The target was a ribosyldihydronicotinamide dehydrogenase [quinone]-like protein from Amniota, possibly a single domain of it, and the starting design was a 91-residue minibinder. All structures and outcomes here came from computation, and none was measured in an experiment.

Target sequence: IPNGLLVFLLPPGKKVLIVYAHQEPKSFNGSLLKIAVEELSKQGCSVTVSDLYSMQFEPRATRNDIVGHLHNSEAFNYGVETWEAYKRGGLSKDLVEEQKKVQEADLLIFQVIILNRIQL

Starting design: MKIKLVVFKLDDDDDDDDEVFIVAMPPPPNNTFPKNKKVEIIFLDGNGKPVGKITKEGSNYEIEAYSSKALEALKKVGNILKKLFPPEEYN

Folding the sequences together gives this model.
């Protein structure tokens, strides 16, 4: 195991947020999510799951993350626009809610699935 | 500052079928990334071998990956990371 790679396995009583970014909830990958939740719960962690697909949460950084006027409507820069919106309370509601979950978590787990088949 | 993540590559019982990337990271101290610092997130496979890297500098995210599957996975992670932390003041 490389130097400086600490296993951030948390002691009991810690909060874990799992961000699940897959469209097929009944697949083997959904079973892996269930196993992860069960194991972390068995170790005494508090587990919250954000299933982005079932929540209809857009994973891409888009204009729709900003409510109201853009700071610079002639040249969209996501970092600038989200900062200006953040200052005025102009981020979309679903984004603010997910950011709060991140702020409360002691560990973030991203479960991302890459399909090995061509979709027709 | 470097934030290192553990990545698990779960290949159920098939050779080159679907791959699940599990990325675990602690939040930054006080839930705030350091201003004006380059953050490197190095992604390792189950044997500790690098499979890619996300480099964050302010609101900019750059992705390096050593396979098309890893690139696709890290693009998804990078997009999500860009949104899930409070925005940072730009300079």
């Amino acid at each position: 195991i490389p130097n400086g790679l600490l296993v951030f396995l948390l002691p009991p009583g810690k909060k874990v947020l799992i961000v699940y970014a897959h469209q097929e909830p009944k697949s083997f990958n959904g079973s892996l999510l269930k196993i992860a939740v069960e194991e972390l719960s068995k170790q005494g962690c508090s587990v919250t799951v954000s299933d982005l697909y079932s929540m209809q949460f857009e994973p891409r950084a888009t204009r729709n993350d900003i409510v109201g006027h853009l700071h610079n409507s002639e040249a969209f820069n996501y970092g600038v626009e989200t900062w200006e919106a953040y200052k005025r309370g102009g981020l979309s509601k679903d984004l603010v809610e997910e950011q709060k979950k991140v702020q409360e978590a002691d560990l973030l787990i991203f479960q991302v699935i890459i399909l090995n088949r061509i979709q027709l | 500052m470097k934030i290192k993540l553990v990545v698990f590559k779960l290949d159920d019982d098939d050779d080159d079928d679907d791959e699940v990337f599990i990325v675990a990271m602690p939040p930054p101290p006080n839930n705030t990334f350091p201003k004006n610092k380059k953050v490197e997130i190095i992604f390792l496979d189950g044997n500790g071998k690098p499979v890619g890297k996300i480099t964050k500098e302010g609101s900019n995210y750059e992705i390096e990956a050593y396979s098309s599957k890893a690139l696709e996975a890290l693009k998804k992670v990078g997009n999500i990371l860009k949104k899930l932390f409070p925005p940072e003041e730009y300079n």

The binder's second strand lay alongside a target strand, with binder Glu19, Phe21, Val23 and Met25 making backbone hydrogen bonds to target Ile114, Val112, Phe110 and Leu108, respectively. The binder's helix covered the same strand and reached the target loop running from Phe57 to Ala61. Beyond that helix, the binder's tail rested against the target helix that carries Trp83.

## Variant 1: M25A

Binder Met25, in the second strand, paired its backbone with target Leu108 and laid its side chain against Leu108 and Phe110. On a quick pass, M25A seemed neutral for predicted binding, and the starting design remained the parent sequence.

Ala25 held no lasting contact, and the hydrogen bond from binder Lys69 to target Asn116 also disappeared. The contacts did not explain why these losses cost so little.

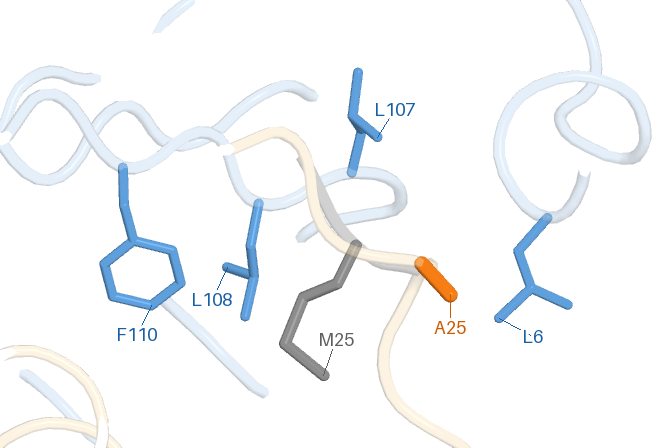
M25A near target Leu107, Leu108 and Phe110, with the old side chain gray, the new one orange and target residues blue. Here and below, any dashes link polar atoms that lie close in one sampled model; the discussion ignores those that don't recur across predictions.

## Variant 2: N31E

Binder Asn31, in a loop, touched target Gln103 and hydrogen-bonded to its backbone. With N31E, the binder was predicted to bind about equally well, and the parent sequence stood.

Glu31 made no persistent contact, while the backbone pairing with target Ile114 passed from binder Glu19 to Asp18. The link to Gln103 was apparently dispensable in this setting, perhaps because the interface could rearrange.

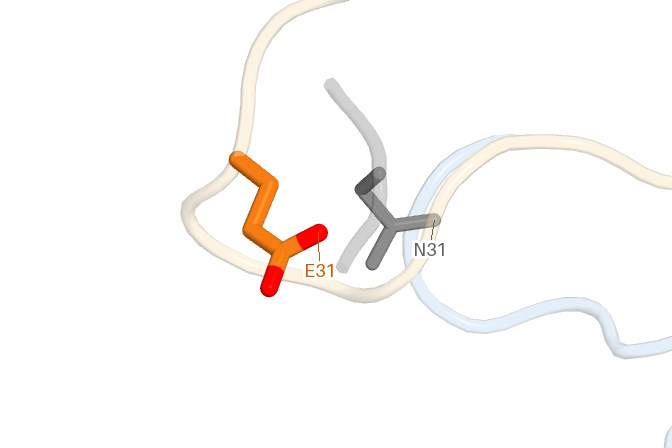
N31E, with the old binder superimposed on the new pose and no target residue near enough to draw.

## Variant 3: I80L

Binder Ile80, in the helix, sat against target Val19, Leu52 and Phe110. Predicted binding after I80L was better than that of the parent sequence, and the substitution was carried forward.

Leu80 kept Phe110 and reached target Pro59, while binder Leu84 gained contact with target Phe57. Leucine is as hydrophobic as isoleucine but branches farther from the backbone and generally suits helices better. That shape may have seated the helix more comfortably against the target loop.

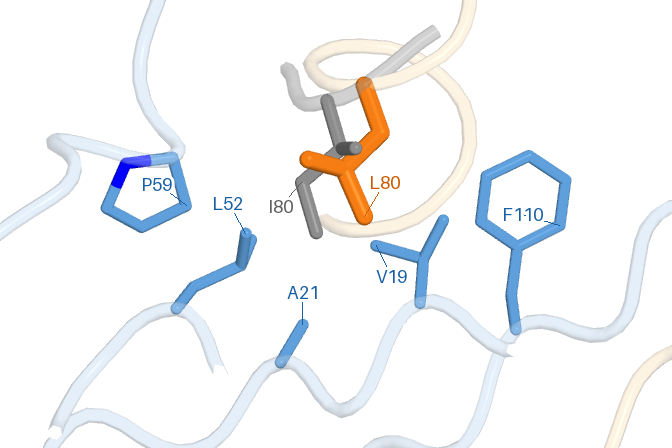
I80L among target Val19, Leu52, Pro59 and Phe110.

## Variant 4: P87R

Binder Pro87, in the tail, nestled among target Thr82, Trp83, Tyr86 and Leu91. Modelled binding worsened with P87R, so the I80L design remained the parent sequence.

Arg87 only grazed Trp83, and binder Asn31 lost its hydrogen bonds to target Gln103. A long, charged side chain was probably a poor replacement for a compact ring that fitted against aromatic residues and restrained the tail.

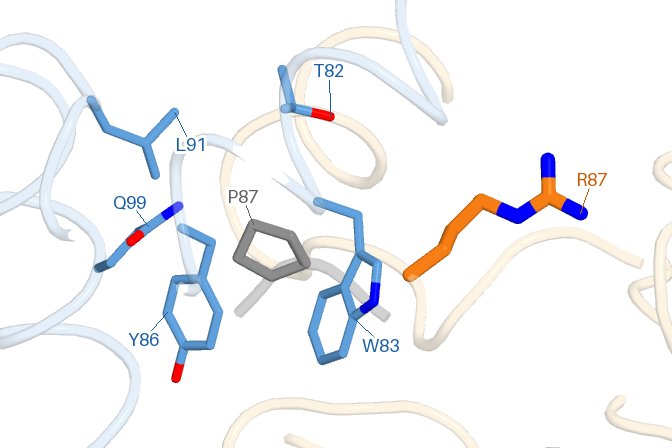
P87R beside target Thr82, Trp83, Tyr86 and Leu91.

## Variant 5: I22T

Binder Ile22, in the second strand, contacted target Leu5, Phe8 and Gln111. I22T amounted to an upgrade in predicted binding and joined I80L in the parent sequence.

Thr22 only brushed target Ile109, Phe110 and Gln111. Binder Asp12 gained contact with target Phe28, but binder Val23 and Val77 lost Phe110, and Met25 lost Leu108. The contacts offered no clear reason for the gain. Threonine keeps the branching that favors a strand in a smaller, more polar side chain, which may have eased crowding.

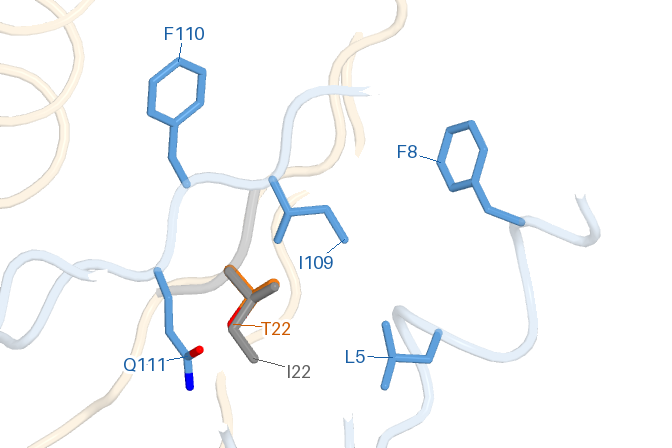
I22T with target Leu5, Phe8, Ile109, Phe110 and Gln111.

## Variant 6: G46S

Binder Gly46 lay in a loop, with no regular contact with the target. Computed engagement of the target by the G46S variant persisted essentially unchanged, and the substitution was not kept.

Ser46 also stayed clear of the target. A small side chain this far from the interface presumably had little to influence.

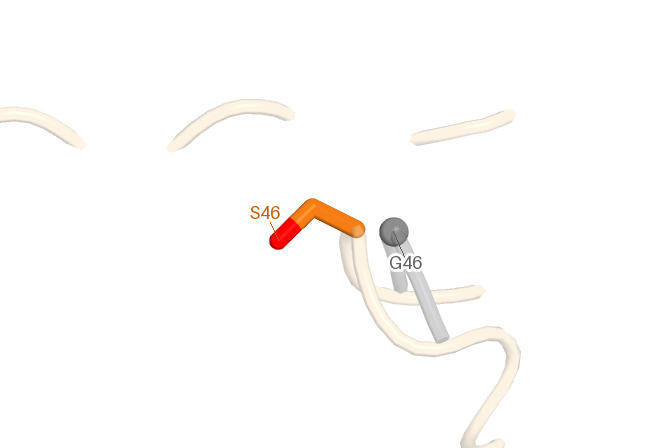
G46S, with no target residue close enough to be shown.

## Variant 7: E19L

Binder Glu19, in the second strand, paired through its backbone with target Ile114. At first look, E19L seemed to leave predicted binding where it was, and the parent sequence was retained.

Leu19 preserved the pairing and added side-chain contact with Ile114, while binder Asp12 lost target Phe28. The position probably contributed mostly through its backbone, which either residue could supply.

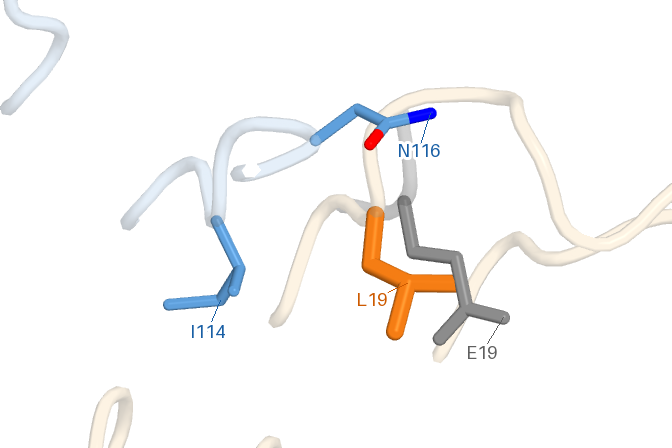
E19L next to target Ile114 and Asn116.

## Variant 8: V23A

Binder Val23, in the second strand, made a backbone hydrogen bond with target Phe110. With V23A in place, the binder was predicted to bind far worse, and the variant was dropped.

Ala23 kept that bond, but the pose shifted. Binder Asp12 left target Phe28, and binder Asn31 lost hydrogen bonds to target Val102 and Gln103. Valine favors strands more than alanine does and fills more space, so it may have supported the geometry of the binding edge.

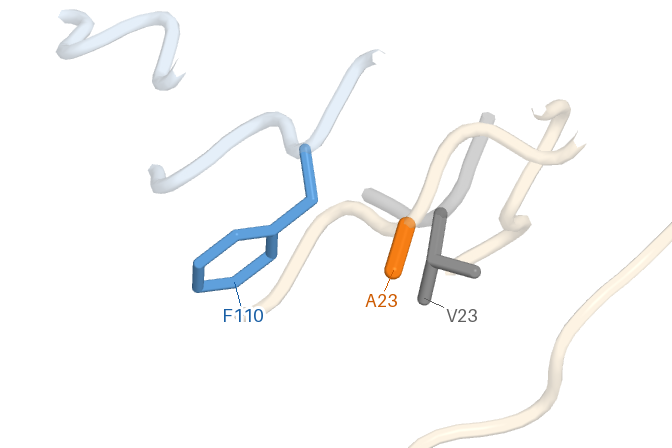
V23A opposite target Phe110.

## Variant 9: M25A

In the I80L/I22T parent sequence, binder Met25 met the target through its backbone pairing with Leu108. Predicted binding after M25A was far worse than that of the parent sequence, which stayed in place.

Ala25 still paired with Leu108, but the Asp12 contact and Asn31 hydrogen bonds lost with V23A went here too. The same substitution had been neutral in the starting design, so its effect depended on the surrounding sequence. With Ile22 already reduced to threonine, the strand may have been less able to spare more bulk, though the contacts did not establish this.

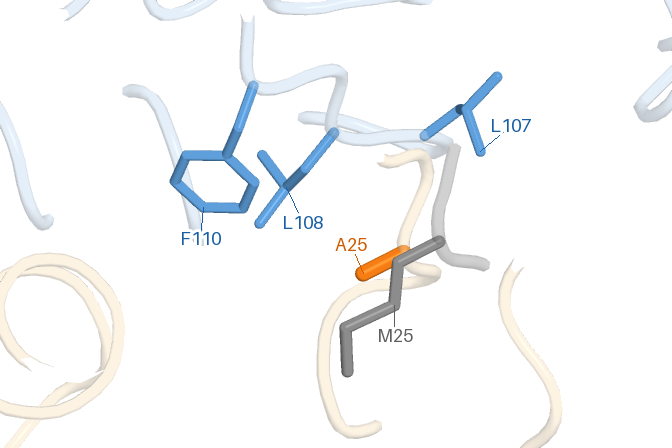
M25A alongside target Leu107, Leu108 and Phe110.

## Variant 10: V6L

Binder Val6, in the first strand, had no sustained contact with the target. Modelled binding held with V6L, and the parent sequence did not change.

Leu6 came only into glancing contact with target Leu5. The longer side chain probably buried too little extra surface to matter.

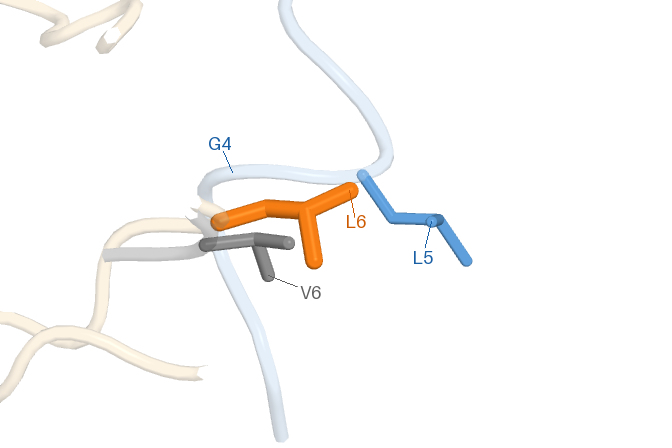
V6L near target Gly4 and Leu5.

## Variant 11: P87S

The ring of binder Pro87 still lay against target Thr82, Trp83, Tyr86 and Leu91. P87S was a large downgrade to predicted binding and was set aside.

Ser87 merely skimmed target Gly79 and Trp83, and binder Asn31 lost hydrogen bonds to target Val102 and Gln103. Since a small polar residue failed as the long arginine had, excess size could not be the whole explanation. Loss of proline's shape and rigidity fitted both results.

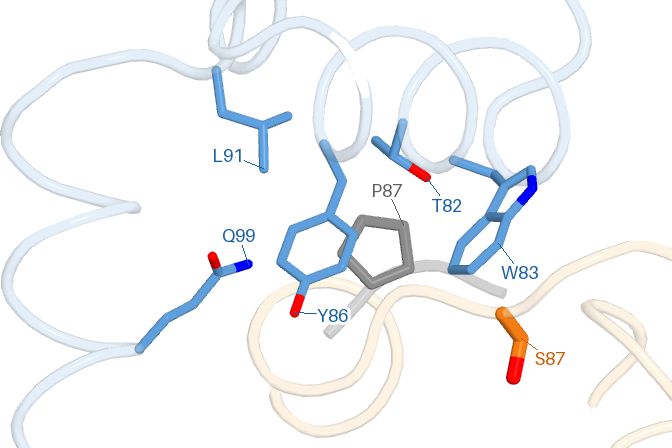
P87S facing target Thr82, Trp83, Tyr86 and Leu91.

## Variant 12: P87T

This substitution also replaced binder Pro87 at the patch around target Trp83 and Tyr86. Predicted engagement of the target by the P87T variant waned sharply, and the parent sequence kept its proline.

Thr87, like serine, made only faint contact with target Gly79 and Trp83, and binder Leu10 lost target Leu32. Threonine is close to proline in size, but its branched side chain apparently could not stand in for the ring.

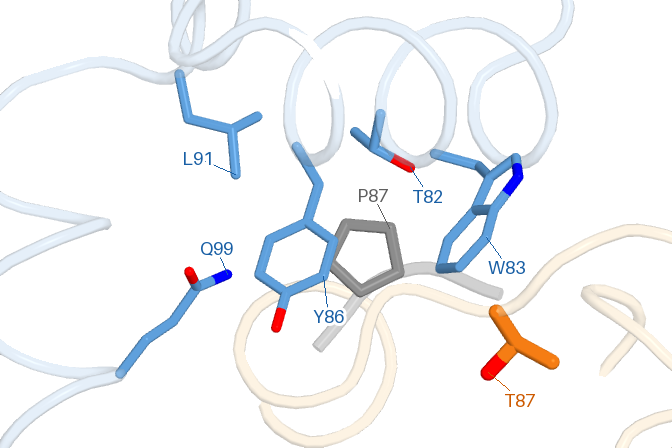
P87T with target Thr82, Trp83, Tyr86 and Leu91.

## Variant 13: P87H

Here histidine took the place of binder Pro87, which touched target Thr82, Trp83, Tyr86 and Leu91. In brief, P87H seemed to hurt predicted binding badly, and it was not adopted.

His87 scarcely reached target Gly79 and Trp83, and binder Leu84 lost target Phe57. Histidine has a ring, but a flat, polar one that projects from the backbone and leaves it flexible, which probably explained the poor fit.

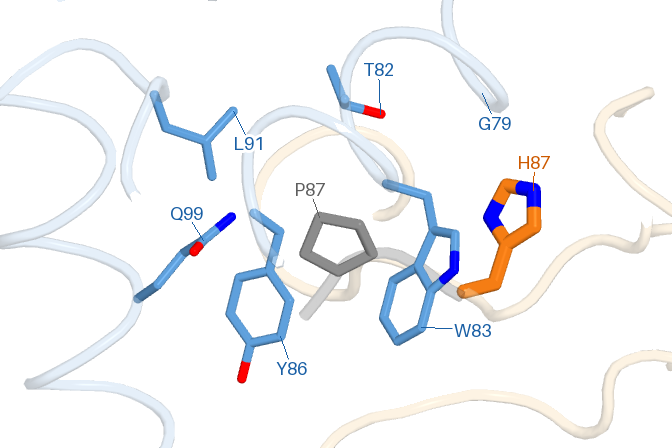
P87H among target Gly79, Thr82, Trp83, Tyr86 and Leu91.

## Variant 14: L84K

Binder Leu84, at the end of the helix, rested against target Val19, Phe57 and Val102. Given L84K, the binder was expected to bind far worse, and the parent sequence was left as it was.

The complex could not be modelled reliably, so no new contacts could be assigned. The likely cause was the placement of a charge among hydrophobic side chains, where shedding water is costly.

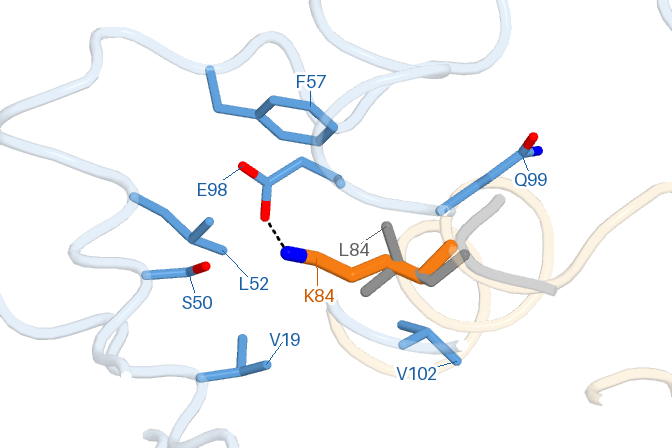
L84K with target Val19, Leu52, Phe57, Glu98 and Val102.

## Variant 15: L80I

Binder Leu80 now contacted target Val19, Pro59 and Phe110, and L80I restored the starting residue while keeping Thr22. Predicted binding after L80I was far worse than that of the parent sequence, so leucine stayed.

Ile80 returned to target Leu52 and gave up Pro59, while neighboring binder Asn79 lost target Arg60. This agreed with the earlier exchange in the opposite direction and supported the inference that leucine held the helix better against that loop.

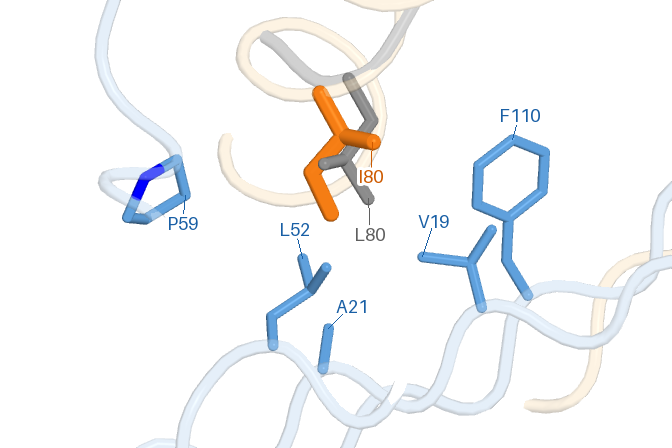
L80I amid target Val19, Leu52, Pro59 and Phe110.

## Variant 16: P86K

Binder Pro86, in the tail, leaned on target Gln103. Computed binding held steady with P86K, and the substitution was not carried forward.

Lys86 contacted target Tyr86 instead, and binder Lys83 gained target Tyr78, while binder Asp17 lost a hydrogen bond to target Asn116. This position was probably more exposed than its neighbor at 87, letting the lysine's carbon chain meet the tyrosine with its charge still in water.

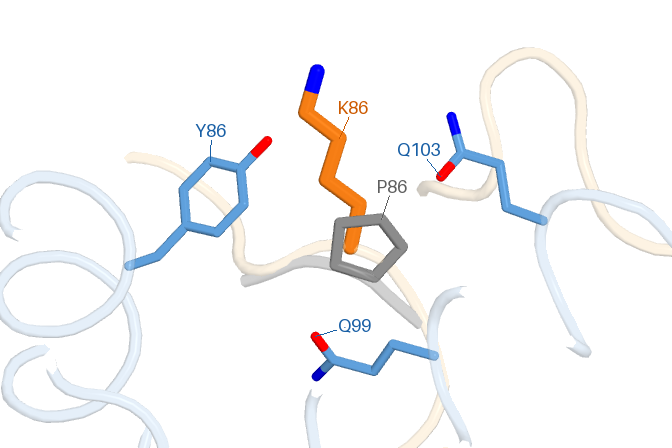
P86K near target Tyr86, Gln99 and Gln103.

## Variant 17: P87Y

Tyrosine replaced binder Pro87, the residue set against target Thr82, Trp83, Tyr86 and Leu91. P87Y counted as a large downgrade to predicted binding and was discarded.

Tyr87 did contact Trp83 and Tyr86, but not Thr82 or Leu91, and binder Asn31 again lost hydrogen bonds to target Val102 and Gln103. Aromatic contact alone was evidently insufficient, consistent with a need for proline's compact shape and constrained backbone.

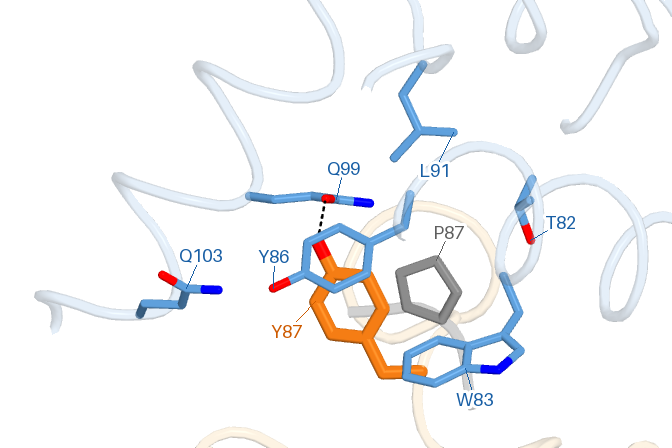
P87Y beside target Thr82, Trp83, Tyr86 and Leu91.

## The final design and what the target favored

The best design carried I22T/I80L. Its predicted binding was far better than that of the starting design, and its interface was modelled with confidence.

Final design: MKIKLVVFKLDDDDDDDDEVFTVAMPPPPNNTFPKNKKVEIIFLDGNGKPVGKITKEGSNYEIEAYSSKALEALKKVGNLLKKLFPPEEYN

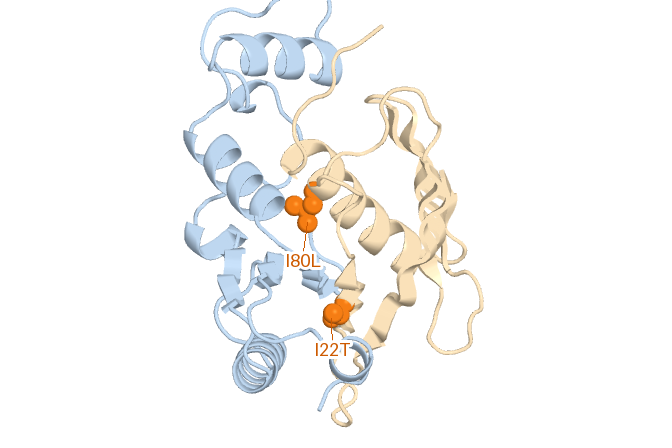
The whole final complex, with the target pale blue, the binder pale orange and the side chains changed by I22T/I80L as orange spheres.

The predictions favored a binder strand paired along target Leu108 to Ile114, with valine at binder position 23, methionine at 25 and threonine over isoleucine at 22. Alanine at 23 or 25 was costly in the improved design, even though the backbone pairing survived.

In the binder's helix, they favored leucine over isoleucine at 80, facing target Val19, Pro59 and Phe110, and hydrophobic leucine over lysine at 84, facing target Val19, Phe57 and Val102. Binder Lys83 formed a salt bridge with target Asp65, but its importance was not tested. In the tail, proline at 87 outperformed every replacement tried against the target's Trp83 and Tyr86 patch.

Binder positions 6, 19, 46 and 86 each tolerated the substitution tried, as did 31 in the starting design. Overall, the predictions argued against trimming the paired strand to alanine, putting a charge at 84, returning to isoleucine at 80 or giving up the proline at 87.